How does a protein grip a surface where oily patches sit right beside charged groups? That is the problem posed by this site on bacterial holo-[acyl-carrier-protein] synthase. Its helices offer aromatic side chains mixed with acids and bases, and a neighbouring glycine-rich loop offers bare backbone. Our binder is a nanobody, which reaches the site with its loops CDR1, CDR2 and CDR3.

Here is the target: MPLGIGIDIIEISRISQAVKKYGQSFLQRVFTDQEIAYCRTAKAFRYPELAVRFAAKEAYAKAVGTGINGRLGWKDIEVTNNRQGQPFLVIKKKLRRHVLLSLSHSREYAVASVYVTK

And here is the starting nanobody: QVQLQESGGGLVQAGGSLTLSCAVSGLTSSVFAMGWFRQAPGKEREFVAAINLISGRTYYTDSVKGRFTISRDNAKNTVFLQMNSLKPEDTAVYYCAARGLGDGMNVSRLENYAYWGQGTQVTVSS

Predicted starting complex, target first:
Amino acid sequence: MPLGIGIDIIEISRISQAVKKYGQSFLQRVFTDQEIAYCRTAKAFRYPELAVRFAAKEAYAKAVGTGINGRLGWKDIEVTNNRQGQPFLVIKKKLRRHVLLSLSHSREYAVASVYVTK
Amino acid sequence: QVQLQESGGGLVQAGGSLTLSCAVSGLTSSVFAMGWFRQAPGKEREFVAAINLISGRTYYTDSVKGRFTISRDNAKNTVFLQMNSLKPEDTAVYYCAARGLGDGMNVSRLENYAYWGQGTQVTVSS
């Protein structure tokens, strides 16, 4: 895979509004069961965490380019966390050590950056 | 089922403007992105513009950047393509297309769109 970088930023409210309007239809089409479980609280969702995961999927798609043969779906790109809470990408159920991920958010915005080293 | 109906095509002189509309009906809750494609006589259908309805992000092919604007009416399920500074090379049948969030994140690929309109002719005379 060639070297690549991708960045994406999204308003957190776009994700919260999509969850309010579409519910499980939106959640289950974009996020894996593990991602949904990680972001669910007793009463609702951690919307900044959903939003950074949405941005991470977009950032990865940008980093590898839209010209890849074969299909790349939203749920093929999974954000997971180690015991220390550090985020990593799993692509088509395979951990990719050459894919680096950084996530951040403020009150209103979520950002993700992806760097592909090989 | 999702149904798409284009309107707004026609004949216009070079340098002119047209606005295409695409009305979306049916099970619209399954639509997460919309695009415009065009096909000139004897050529393959090509990507023009798209909008992701969740993120609001827009995409354009290089030849239309700065001249065309894709937008949506949030109150109605309608997507627009504002075409300014039209050139004879823009002459084509323009198709509206819609997709869900299934496989394929690339908004510029025809095969990622499940629903298509019948097309509207745009003719730009010199």

Every structure and outcome we discuss is a prediction from a structural model, plausible but untested by experiment. Residues are numbered sequentially along each chain, not by an antibody scheme. Each variant is made from the best design so far, the incumbent, and compared with it.

## Variant 1: position 102

We begin in CDR3 with p.Gly102Glu, which is predicted to strengthen binding. The glycine only grazes the target's Trp74, and the glutamate finds no lasting partner, so the contacts do not explain the gain. This variant becomes the incumbent.

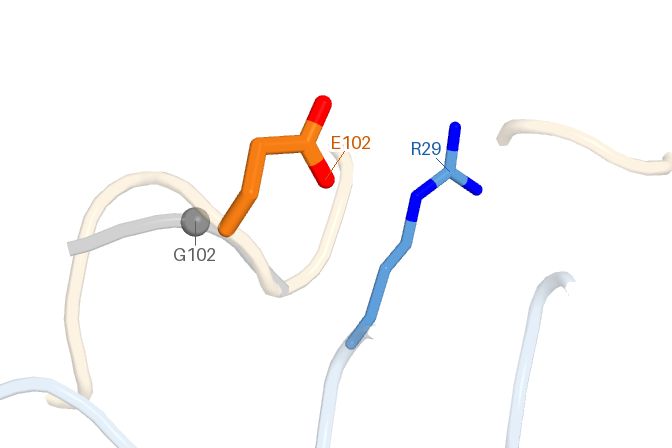
The p.Gly102Glu mutation near target Arg29, with the old side chain in gray, the new one in orange and target residues in blue. In every panel, a dashed line is a polar contact in that particular model; a bond that most other predictions lack is treated as absent in the text.

## Variant 2: positions 29 and 32

In CDR1, p.Ser29Gly and p.Phe32Pro together are predicted to weaken binding greatly. The binder's Ser29 rests against target Tyr22, and its Phe32 against target Tyr22 and Arg29. After the mutations, the nanobody cannot be placed reliably. Glycine loosens a backbone and proline constrains it, so the loop may change shape as well as losing a ring, but we cannot separate these effects. We keep the incumbent.

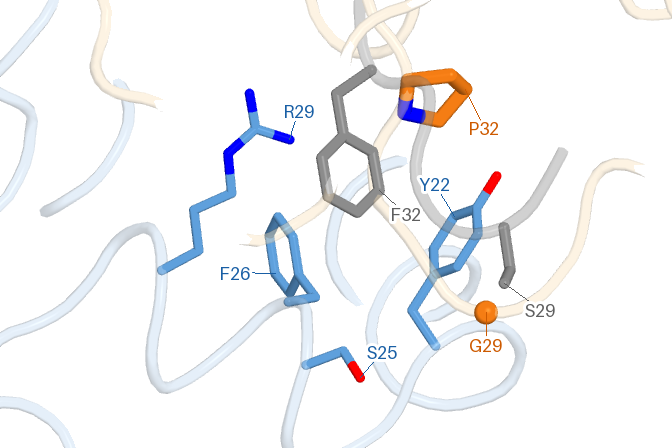
The p.Ser29Gly and p.Phe32Pro mutations, with target Tyr22, Ser25, Phe26 and Arg29.

## Variant 3: position 103

With p.Asp103Tyr in CDR3, predicted binding stays about the same. Neither the small acid nor the large ring holds a steady contact with the target, which probably explains the indifference. Asp103 stays.

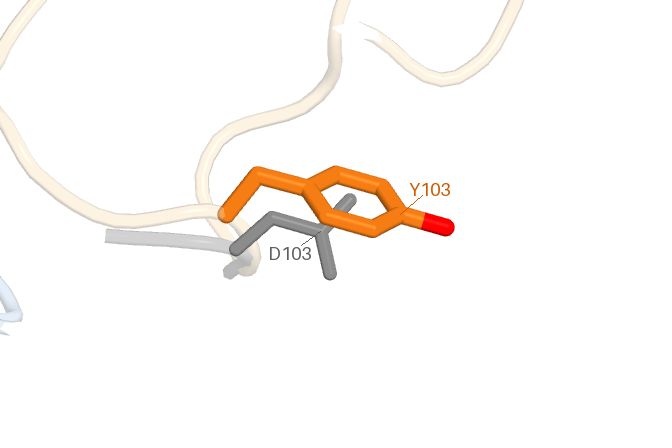
The p.Asp103Tyr mutation, with no target residue near enough to draw.

## Variant 4: position 101

The variant carrying p.Leu101Phe is expected to be a stronger binder. This CDR3 leucine lies against the target's Arg29 and Trp74, whereas the phenylalanine lies against Arg29 alone. Why might that help? A flat ring can make broad contact with an arginine and attract its positive charge, so the fit may be better, though that is an inference. We carry Phe101 forward.

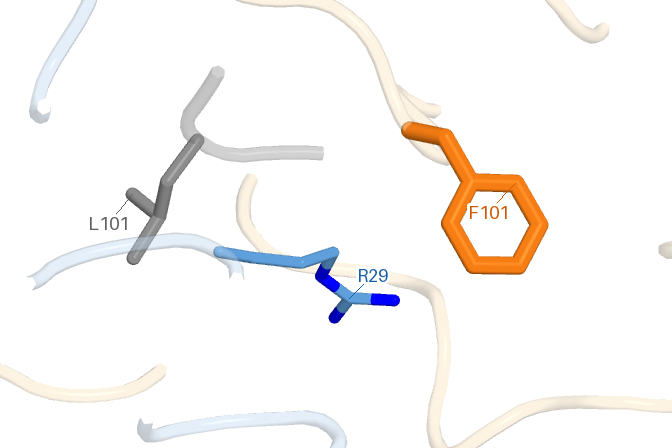
The p.Leu101Phe mutation beside target Arg29, with the old binder laid onto the new pose.

## Variant 5: position 101

At the same position, p.Phe101Gly is predicted to weaken binding sharply. Where the ring presses on target Arg29, glycine hardly reaches it. The nanobody also shifts, and its Met105 loses contact with target Leu72. This suggests that a bulky side chain here helps to seat the rest of CDR3. Phe101 remains.

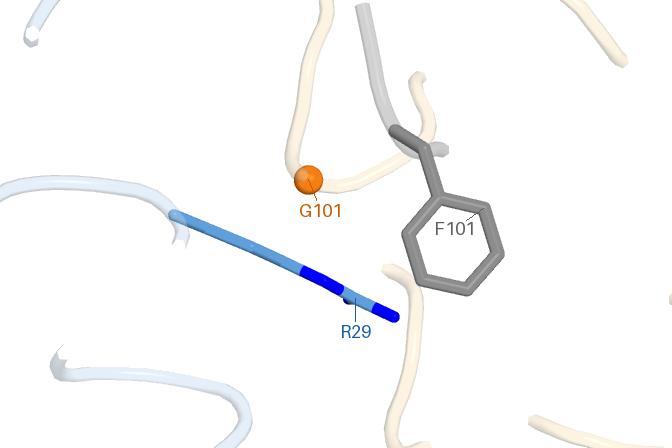
The p.Phe101Gly mutation beside target Arg29.

## Variant 6: position 29

Back in CDR1, p.Ser29Phe gives what is expected to be a weaker binder. Both residues lean on the target's Tyr22, but the backbone hydrogen bond from the binder's Ser29 to target Ser25 disappears. Perhaps the larger side chain nudges the loop out of bonding position. The incumbent stands.

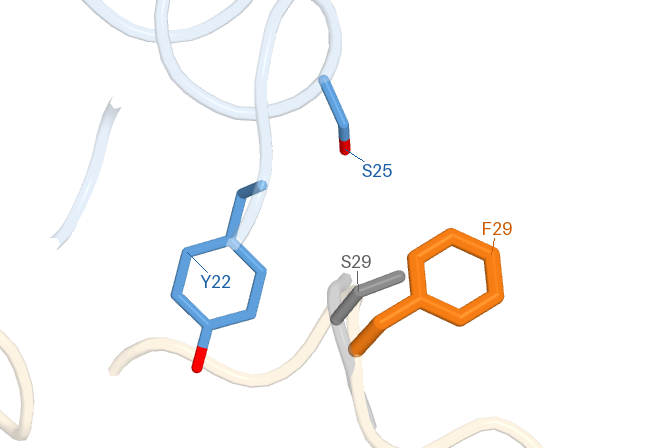
The p.Ser29Phe mutation, with target Tyr22 and Ser25.

## Variant 7: positions 52 and 55

Now to CDR2, where p.Asn52Asp with p.Ser55Gly is predicted to weaken binding severely. In the incumbent, Asn52 brushes the target's Phe54, Glu58 and Trp74, while Ser55 makes a backbone hydrogen bond to target Arg14. The variant has no dependable modelled placement. An aspartate could repel Glu58, and a glycine could slacken the loop; either or both might be responsible. Neither is kept.

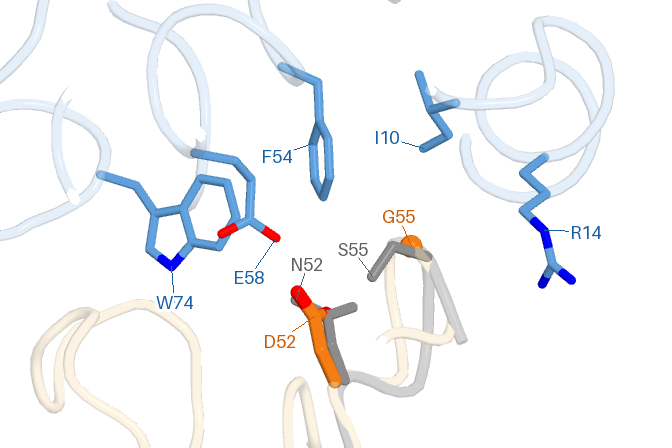
The p.Asn52Asp and p.Ser55Gly variant laid onto the earlier pose, with target Ile10, Arg14, Phe54, Glu58 and Trp74.

## Variant 8: positions 32 and 57

Combine p.Phe32Trp in CDR1 with p.Arg57Ile in CDR2, and we expect a much weaker binder. Beforehand, the binder's Phe32 sits against target Phe26, and its Arg57 forms a salt bridge with target Asp8, despite the nearby positive charge of target Lys62. Afterwards, the nanobody's position is uncertain. Isoleucine cannot make that bridge, and tryptophan may crowd its neighbours, but the blame cannot be divided. We discard both.

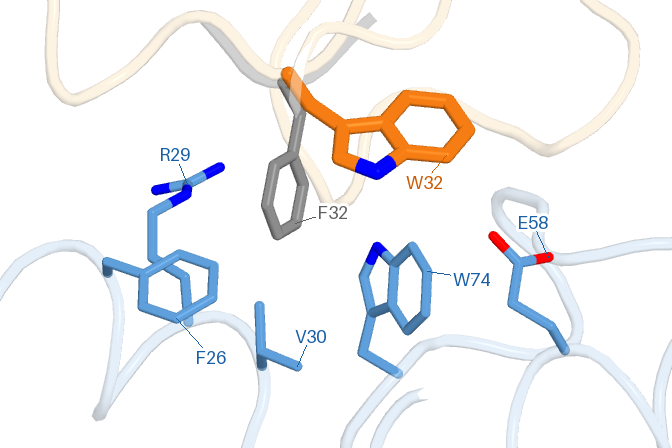
The p.Phe32Trp mutation, with target Phe26, Arg29, Val30, Glu58 and Trp74.

## Variant 9: positions 99 and 111

The CDR3 pair p.Arg99Ile and p.Glu111Ser is predicted to strengthen binding. Neither original residue engages the target steadily; Ile99 does not either, and Ser111 only skims target Arg71. Elsewhere, the binder's Asn52 gains a hydrogen bond to target Glu58, while its Ile54 and Met105 lose contact with target Ala18 and Leu72, respectively. The benefit may be indirect, through how the loops settle. Both mutations join the incumbent.

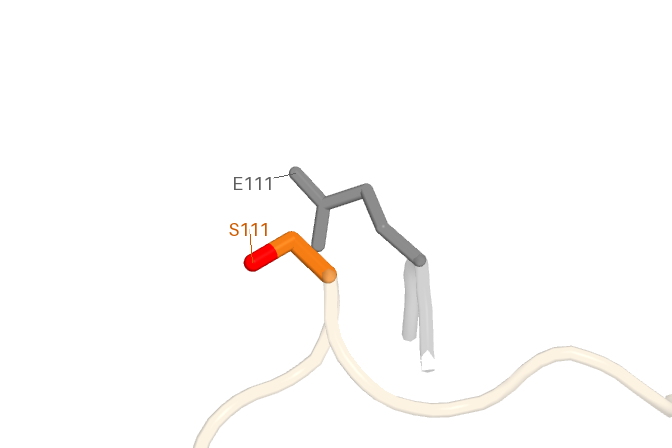
The p.Glu111Ser mutation, with no target residue close enough to draw.

## Variant 10: positions 106 and 108

Also in CDR3, p.Asn106Tyr and p.Ser108Thr yield a variant expected to be a stronger binder. Asn106 has only a glancing contact with target Thr66. The tyrosine hydrogen-bonds to the backbone of target Ala61 and Gly65, and nestles against both of them and Leu72. The binder's position 108 has no steady contact before or after.

Meanwhile, the binder's Met105 regains target Leu72, and its Arg109 gains a hydrogen bond to the backbone of target Gly70. A ring tipped with a hydroxyl seems well suited to small residues with exposed backbone, although this variant does not isolate the tyrosine. We carry both mutations forward.

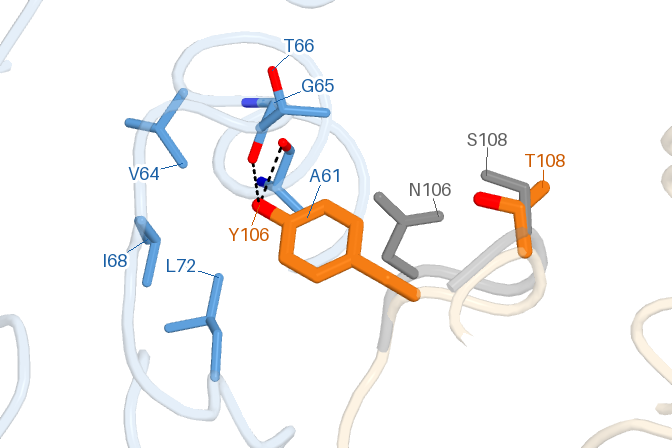
The p.Asn106Tyr and p.Ser108Thr mutations, with target Ala61, Val64, Gly65, Thr66, Ile68 and Leu72.

## Variant 11: position 31

In CDR1, p.Val31Ile leaves predicted binding essentially unchanged. Neither side chain stays in touch with the target, so the extra carbon presumably has nothing to add. We retain Val31.

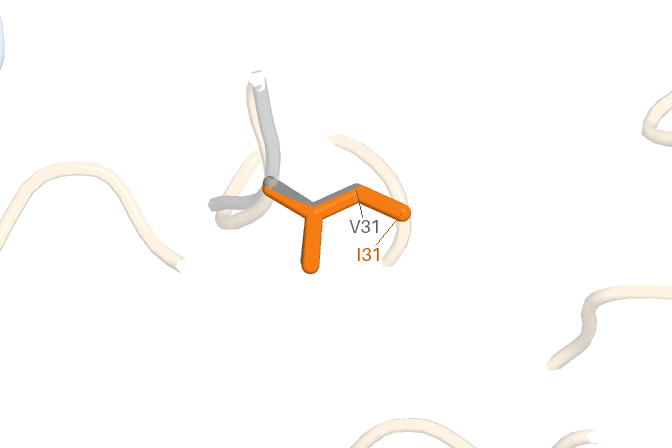
The p.Val31Ile mutation, with no target residue within drawing range.

## Variant 12: positions 102 and 106

Together, p.Glu102Leu and p.Tyr106Ser in CDR3 are predicted to weaken binding greatly. By now the incumbent's Glu102 makes a backbone hydrogen bond to target Arg71, and its Tyr106 engages target Ala61, Gly65 and Leu72. No trustworthy arrangement emerges for the variant. Serine keeps a hydroxyl but lacks the ring's reach and surface, a plausible cause, although the leucine may contribute too. The incumbent holds.

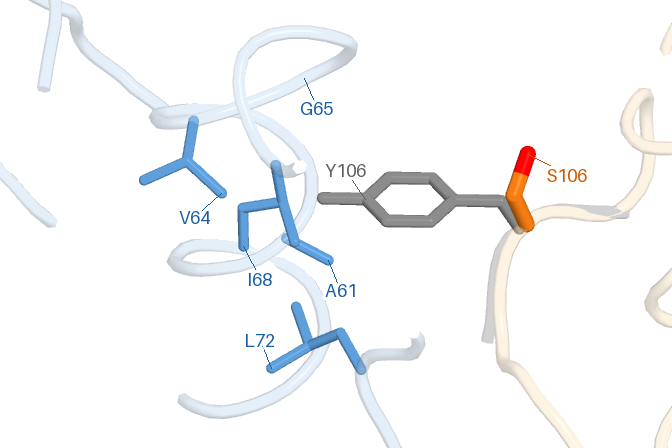
The p.Tyr106Ser mutation laid onto the earlier pose, with target Ala61, Val64, Gly65, Ile68 and Leu72.

## Variant 13: positions 29 and 57

With p.Ser29Arg in CDR1 and p.Arg57Tyr in CDR2, the nanobody is expected to be a weaker binder. Its new arginine still meets target Tyr22 but lacks the serine's hydrogen bond to target Ser25. Its Tyr57 preserves the hydrogen bond to the backbone of target Ile9, yet gives up salt bridges with target Asp8 and Glu58. Removing a positive charge from beside target Lys62 apparently does not repay these combined losses. Neither mutation is adopted.

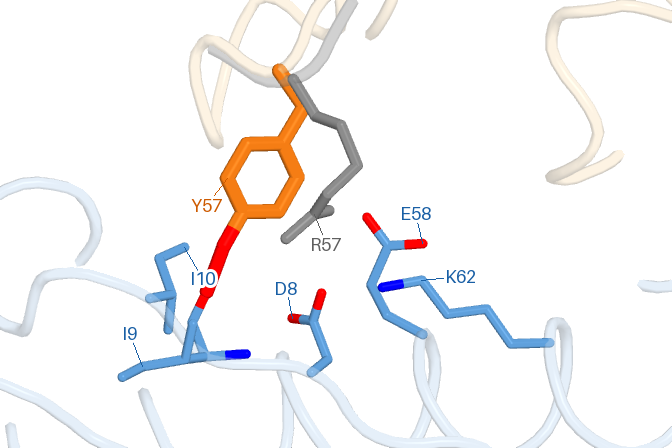
The p.Arg57Tyr mutation, with target Asp8, Ile9, Ile10, Glu58 and Lys62.

## Variant 14: position 54

The CDR2 mutation p.Ile54Met is predicted to weaken binding by a wide margin. The isoleucine fits against target Phe26 and Phe54 and makes a backbone hydrogen bond to target Arg14. Methionine instead lies against target Ile10, Arg14, Ile15 and Phe54, and the whole nanobody moves.

The binder's Phe32 now reaches target Phe54, and its Ser55 trades target Arg14 for Glu58. But its Ser29 leaves target Tyr22, and its Arg57 loses the bridge to target Asp8. Both side chains are hydrophobic, so shape seems to matter: the shorter, branched one may hold the interface in register. Ile54 stays.

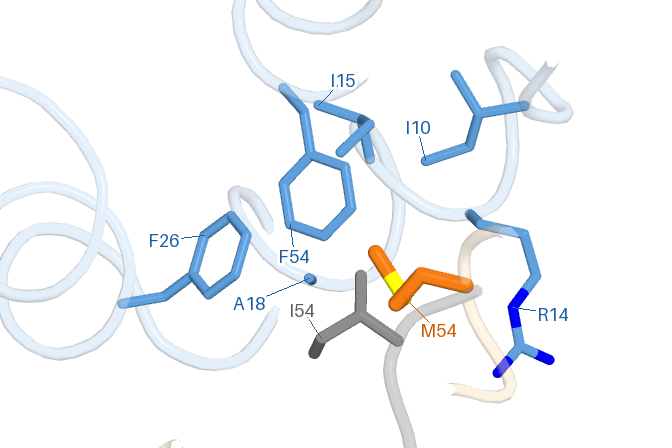
The p.Ile54Met mutation, with target Ile10, Arg14, Ile15, Ala18, Phe26 and Phe54.

## Variant 15: positions 101 and 106

Pairing p.Phe101Thr with p.Tyr106Phe in CDR3 is expected to make a far weaker binder. In this incumbent, Phe101 spans the target's Phe26, Arg29, Val30 and Trp74; threonine keeps only Arg29. The binder's Phe106 retains the tyrosine's packing but, lacking the hydroxyl, loses the hydrogen bonds to the backbone of target Ala61 and Gly65. Either loss could matter, and we keep both original residues.

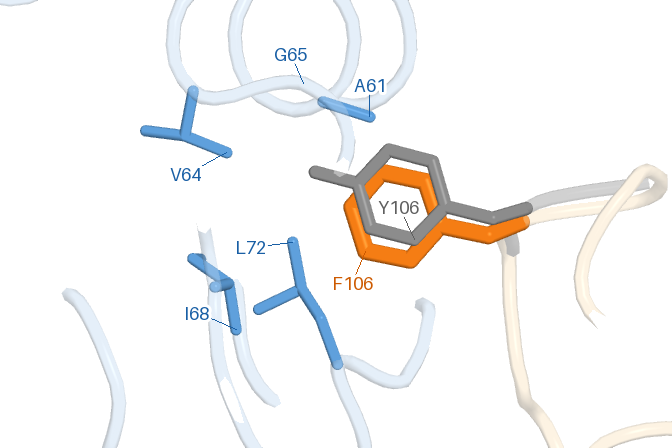
The p.Tyr106Phe mutation, with target Ala61, Val64, Gly65, Ile68 and Leu72.

## Variant 16: position 103

For p.Asp103Gln in CDR3, little change in binding is predicted. Aspartate and glutamine alike just brush target Arg71. As with tyrosine earlier, the position appears too peripheral to matter much, and Asp103 remains.

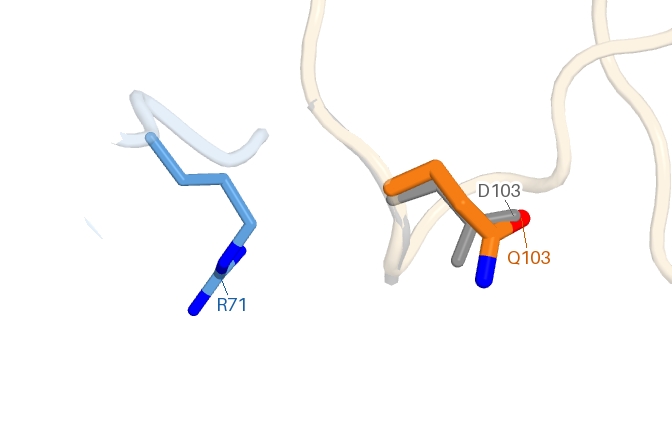
The p.Asp103Gln mutation near target Arg71.

## What this target wants

The best design overall is variant 10, carrying p.Arg99Ile, p.Leu101Phe, p.Gly102Glu, p.Asn106Tyr, p.Ser108Thr and p.Glu111Ser. It is expected to be a far stronger binder than the starting nanobody, and its interface is modelled with confidence.

Here is its sequence: QVQLQESGGGLVQAGGSLTLSCAVSGLTSSVFAMGWFRQAPGKEREFVAAINLISGRTYYTDSVKGRFTISRDNAKNTVFLQMNSLKPEDTAVYYCAAIGFEDGMYVTRLSNYAYWGQGTQVTVSS

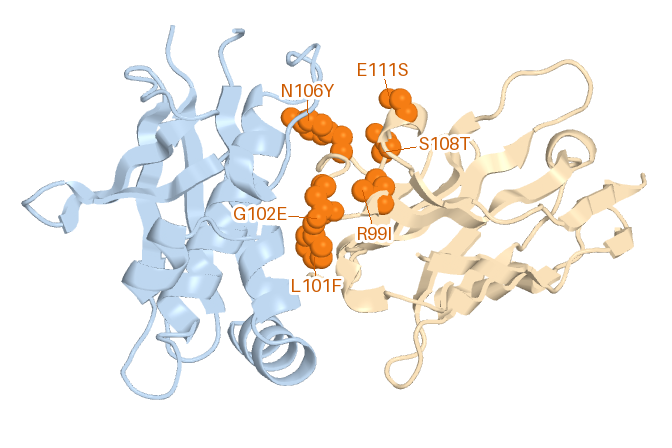
The whole final complex, with the target in pale blue, the binder in pale orange and the side chains that differ from the start as orange spheres.

So what do the predictions favor? In CDR3, they favor phenylalanine at 101, against the target's Phe26, Arg29, Val30 and Trp74. They also favor tyrosine at 106, offering both a ring and a hydroxyl to target Ala61 and Gly65, although that evidence comes entirely from paired mutations. Between them, Met105, which is never varied, lies among target residues including Leu72, Trp74 and Ile77. Glutamate at 102 and the Ile99 and Ser111 pair help for less evident reasons.

In CDR2, the predictions favor branched isoleucine at 54, against target Phe26 and Phe54. Paired mutations also argue for keeping a positive arginine at 57 beside target Asp8 and Glu58, a neutral asparagine at 52, and serine at 55. In CDR1, a small serine at 29 suits target Tyr22 and Ser25, and phenylalanine at 32 seems best left alone.

The binder's positions 31 and 103 tolerate the changes tried but gain nothing. What the predictions discourage is bulk at 29, methionine at 54, stripping the ring from 101, and combinations that put glycine or proline at contact positions or sacrifice the polar bonds at 57 and 106.